# Side-chain choices in a nanobody against a hemerythrin-like protein

The target is a hemerythrin-like domain-containing protein from Bacilli, and the sequence used here may represent just one domain. The site is largely helical, with exposed hydrophobic side chains lying among charged ones.

Target sequence: MSGPSLRRADSHSLIHEAALEEARELTELLERSLCRGERDKAQGIAWIAVEHWESRTLQHAQSEEEGLYLEAVELKPQLRDVITALTRDHNLMRELAAEIKERLERGEMDEQVLQRFQALILIDQIHNRDEEEMVEKELEERRHGAVSGPKVDGPAAG

Starting nanobody (VHH) sequence: EVQVVESGGGLVQPGGSLRLSCAASGFTVPFSSVSIAWYRQAPGNQHERVAIILPGGSAFYRDSVKGRFTISRDNAKNTGYLQMNSLKSEDTAVYYCATLVLLFGGGLTFKMYWGQGTQVTVSS

Residues are numbered sequentially along each chain, without an antibody numbering scheme. Every structure and every effect on binding described here comes from calculation, and none has been measured. Each round mutates the incumbent, the best design so far.

## The central patch and CDR2

Round 1 introduces L100E in CDR3, which is predicted to be severely damaging. The leucine rests against target G44, whereas the glutamate variant cannot be placed reliably on the target. Glycine leaves room for a neighbour to approach the helix closely, and burying a charge there may be costly in this design.

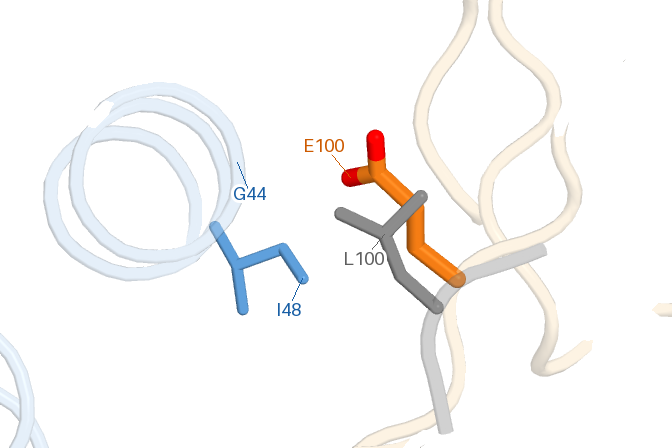
L100E near target G44 and I48, with the old side chain in gray, the new one in orange and target residues in blue. In every panel, a dashed line is a polar contact in that particular model; the description keeps to bonds found in a majority of the models.

Round 2 combines Y61F in CDR2 with L100V, and the modelled interaction gets much weaker. Binder Y61 only grazes target W47 and E105, while binder L100 meets target G44. The variant has no dependable binding mode, so loss of the hydroxyl cannot be separated from shortening of the aliphatic side chain.

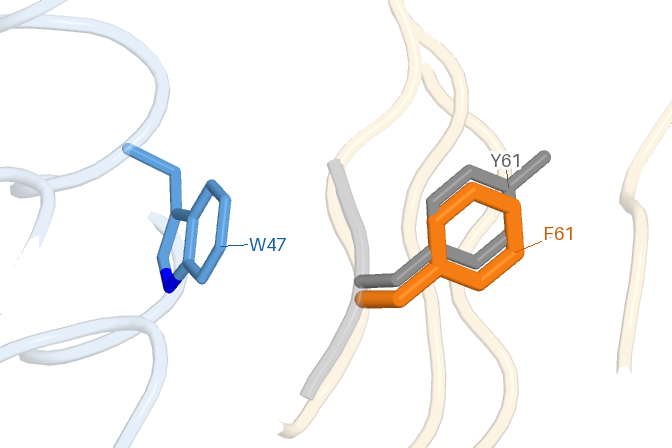
Y61F beside target W47.

In round 3, the CDR2 mutation F60Y is predicted to be advantageous. The ring still lies against target W47 and K101, and its packing against target E51 gives way to a hydrogen bond. Framework D63 also gains contact with target R106. Tyrosine plausibly suits this boundary between aromatic and charged surface, and the variant becomes the incumbent.

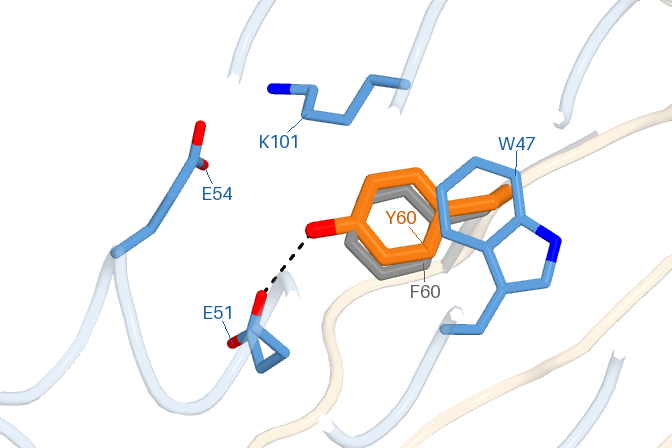
F60Y among target W47, E51, E54 and K101.

Round 4 makes I52V in CDR2, and the variant is predicted to bind far more weakly. Isoleucine presses against target W47, but with valine no convincing complex forms in the model. The two differ by a single methylene group, which suggests that reach toward the indole ring matters.

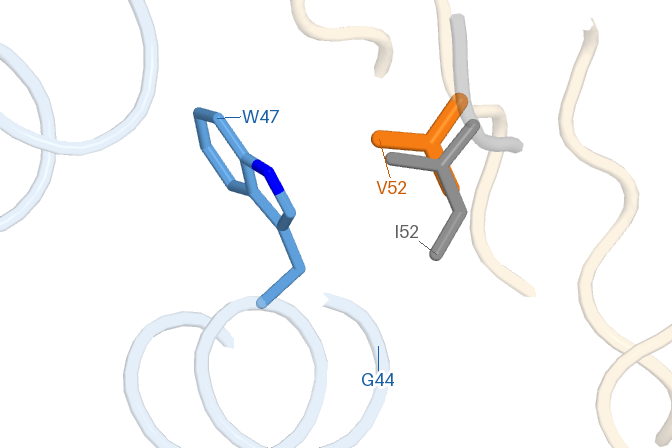
I52V with target G44 and W47.

L54N, the CDR2 mutation of round 5, is predicted to be tolerated. Asparagine keeps leucine's contact with target E51 and adds a hydrogen bond to it. Meanwhile binder Y60 moves its hydrogen bond from target E51 to target E54, and binder D63 loses contact with target R106. Gains and losses may cancel, and the incumbent keeps leucine.

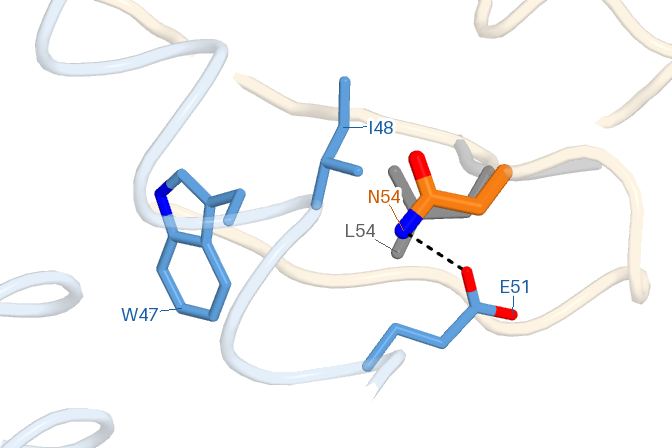
L54N near target W47, I48 and E51.

## The margins of CDR2 and CDR3

Round 6 tests G107N in CDR3, which is predicted to be harmless. Neither residue makes a lasting contact with the target, consistent with a position outside the interface. The mutation is not retained.

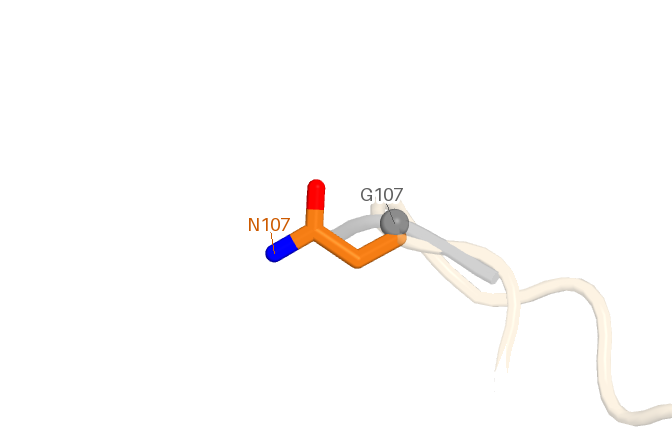
G107N, with no target residue close enough to be drawn.

Round 7 pairs S58H in CDR2 with G107D, leaving predicted binding essentially unchanged. Histidine preserves serine's hydrogen bond to target E51 and also leans against that residue, while the aspartate finds no steady partner. The incumbent stands.

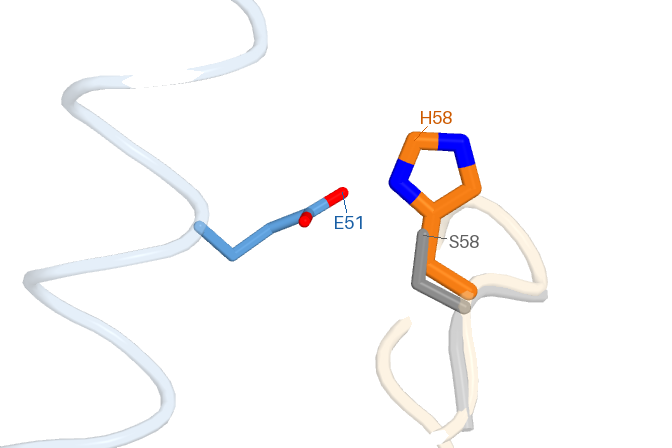
S58H, from the paired mutations, beside target E51.

Round 8 takes S58H alone, and it too is predicted to be tolerated. The same hydrogen bond and added packing against target E51 appear, apparently without net benefit. Neither mutation of the previous pair therefore seems to mask an effect of the other, and serine stays.

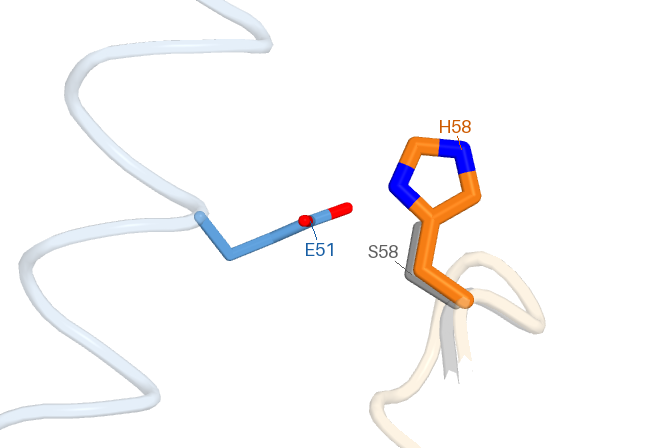
The single mutation S58H beside target E51.

## CDR3 and CDR2 along the helical face

In round 9, the CDR3 mutations F104R and M112I are together predicted to be very harmful. Binder F104 has no persistent target contact, whereas M112 lies against target D40 and K41. Replacing flexible methionine with a branched side chain could disturb that fit, but the variant yields no trustworthy pose and the pair does not isolate a cause.

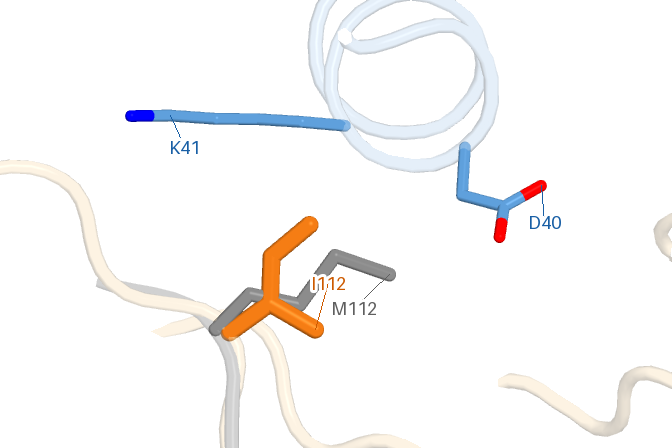
M112I near target D40 and K41, with the variant laid onto the incumbent's pose.

With Y61H and L100T in round 10, the modelled interaction gets much weaker. Binder position 61 merely brushes target E105 before and after. Threonine, however, loses the contacts that binder L100 makes with target G44 and I48 in the incumbent. Elsewhere, binder F110 gains contact with target G44, and binder D63 parts from target R106. Lost leucine packing is a plausible cause, although neither mutation is tested alone.

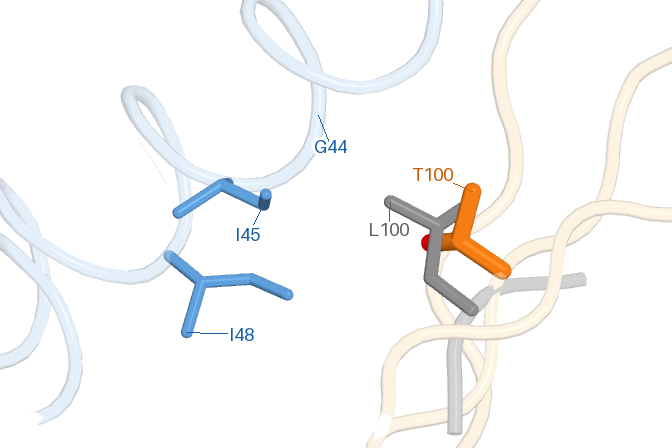
L100T with target G44, I45 and I48.

Round 11 introduces F104E, which is predicted to be harmless. In place of an unengaged phenylalanine, it puts a negative charge near target E22. Any repulsion appears to cost little, perhaps because water screens it, and the incumbent is unchanged.

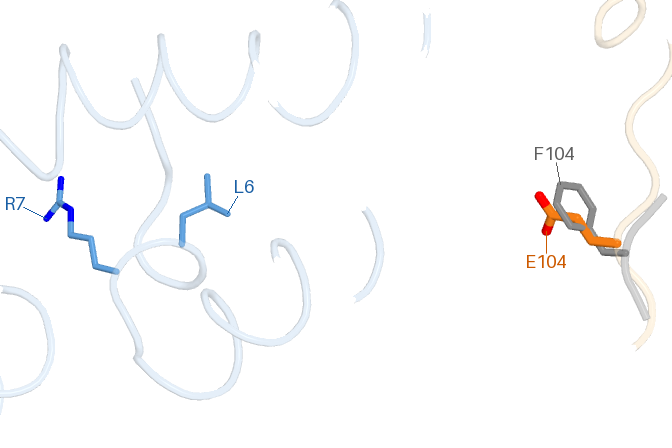
F104E with target L6 and R7.

S58Y, in round 12, is predicted to be highly damaging. Serine donates a hydrogen bond to target E51, and the tyrosine variant has no reliable placement. Since histidine is accepted here, the likely difficulty is tyrosine's greater length, which carries its hydroxyl well beyond the position of serine's.

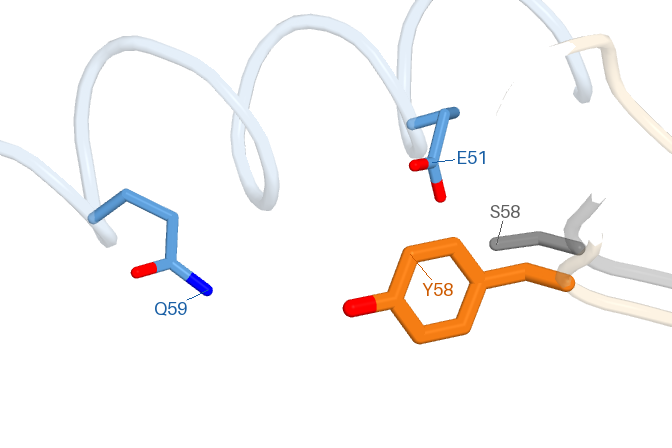
S58Y near target E51 and Q59.

Round 13 combines L54Y in CDR2 with F110Y in CDR3, giving a variant predicted to bind much more weakly. In the incumbent, L54 touches target E51, and F110 sits among target K41, I45 and I48. Extra bulk at the first position or a buried hydroxyl at the second could be responsible, but without a credible complex the cause remains open.

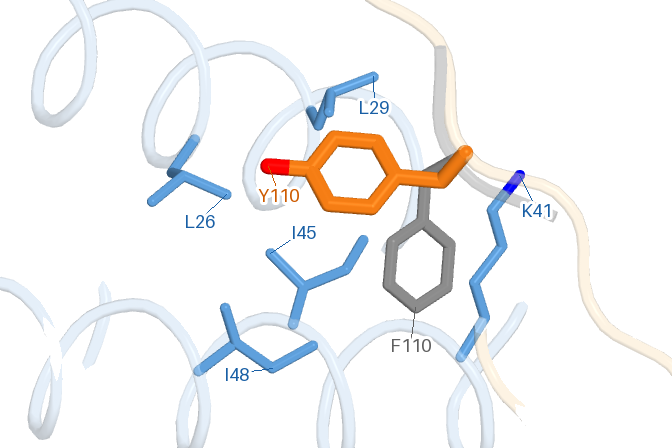
F110Y among target L26, L29, K41, I45 and I48, with the variant laid onto the incumbent's pose.

## Acidic residues and the aliphatic patch

Round 14 makes G56S in CDR2, and the modelled interaction gets stronger. Glycine has no stable target contact, whereas serine forms a hydrogen bond to target E51. A small donor probably reaches the carboxylate without crowding its neighbours. G56S joins F60Y in the incumbent.

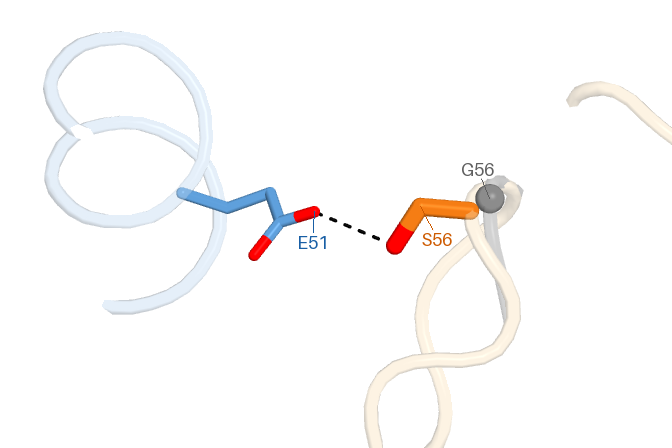
G56S beside target E51.

In round 15, F104R and F110I are together predicted to be helpful. Arginine forms salt bridges with target E22 and E25 from a previously unengaged position. Isoleucine keeps phenylalanine's contacts with target K41 and I45, gives up target G44 and I48, and gains target L29. Contact with target I48 also passes from binder L100 to binder L54.

Charge complementarity and altered packing may both contribute, and both mutations are carried forward. Arginine's presence here also makes M112I the likelier cause of the loss in round 9, though the backgrounds differ.

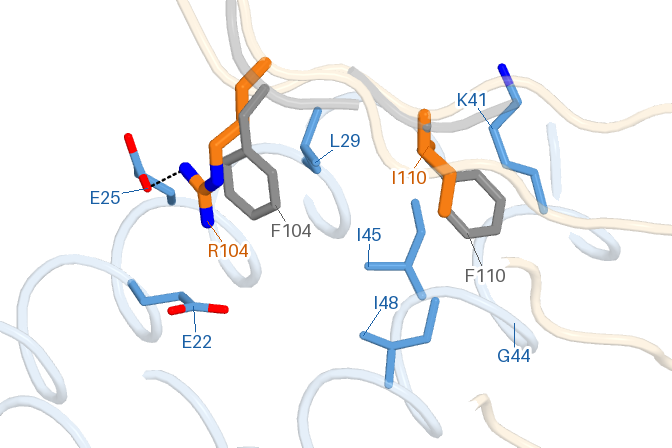
F110I and F104R with target E22, E25, L29, K41, G44, I45 and I48.

Round 16 applies L100E to this incumbent, where it is predicted to be tolerated. Leucine's packing against target G44 dwindles to glancing contact with target D40 and G44. Framework R49 leaves target W47 for target Q43 and replaces binder Y39 in bonding to the backbone of target D40. The backbone of binder L108 also gains a hydrogen bond to target R32.

These rearrangements may compensate for the lost packing, and the contrast with round 1 shows how a mutation's predicted effect depends on its background. The incumbent retains leucine.

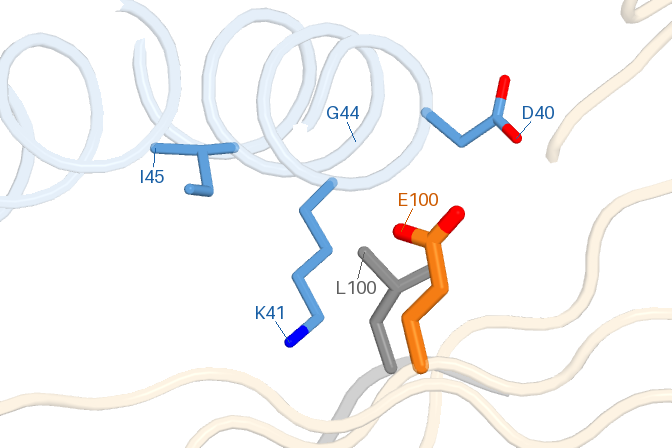
L100E near target D40, K41, G44 and I45.

Round 17 tests I110W, which is predicted to be severely harmful. Isoleucine fits against target L29, K41 and I45, while the tryptophan variant finds no well-defined pose. The space accepts phenylalanine in earlier designs but may be too small for an indole.

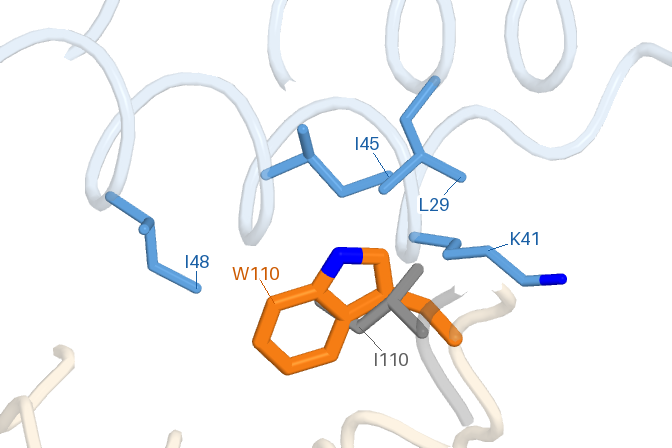
I110W among target L29, K41, I45 and I48.

## The interface as a whole

The best design is the incumbent from round 15, carrying G56S, F60Y, F104R and F110I. It is predicted to bind much more tightly than the starting nanobody, with a confidently modelled interface.

Final sequence: EVQVVESGGGLVQPGGSLRLSCAASGFTVPFSSVSIAWYRQAPGNQHERVAIILPSGSAYYRDSVKGRFTISRDNAKNTGYLQMNSLKSEDTAVYYCATLVLLRGGGLTIKMYWGQGTQVTVSS

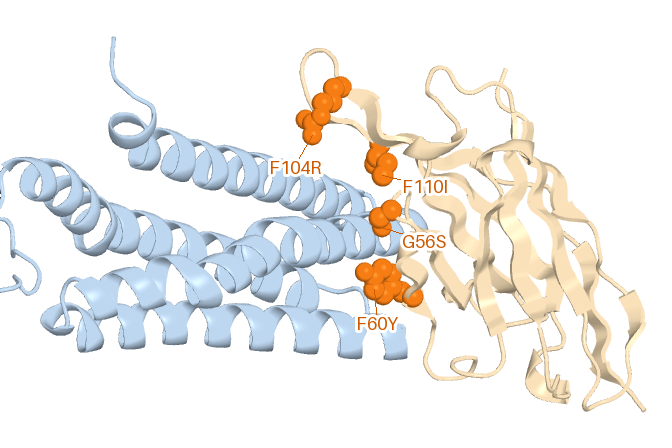
The whole complex, with the target in pale blue, the binder in pale orange and side chains that differ from the start as orange spheres.

The predictions favor a hydrophobic centre bordered by well-matched polar groups. In CDR2, binder I52 and Y60 cover target W47, while the small donors S56 and S58 engage target E51. The hydrogen bond from binder Y60 is absent in the final model, so it may not fully explain tyrosine's advantage. In CDR3, the favored combination is arginine at 104, facing target E22 and E25, with nonpolar side chains of moderate size at 100, 108, 110 and 112. Framework Y39, H47 and W114 surround target D40, and framework D63 and K66 meet target E105, although these positions go untested.

The predictions argue against shortening binder I52, or placing tyrosine at 58 or tryptophan at 110. Binder L100 is safest kept, since its replacement is tolerated in only one background, and less direct evidence supports keeping M112. Binder position 107 accepts asparagine or aspartate, with no predicted gain from either.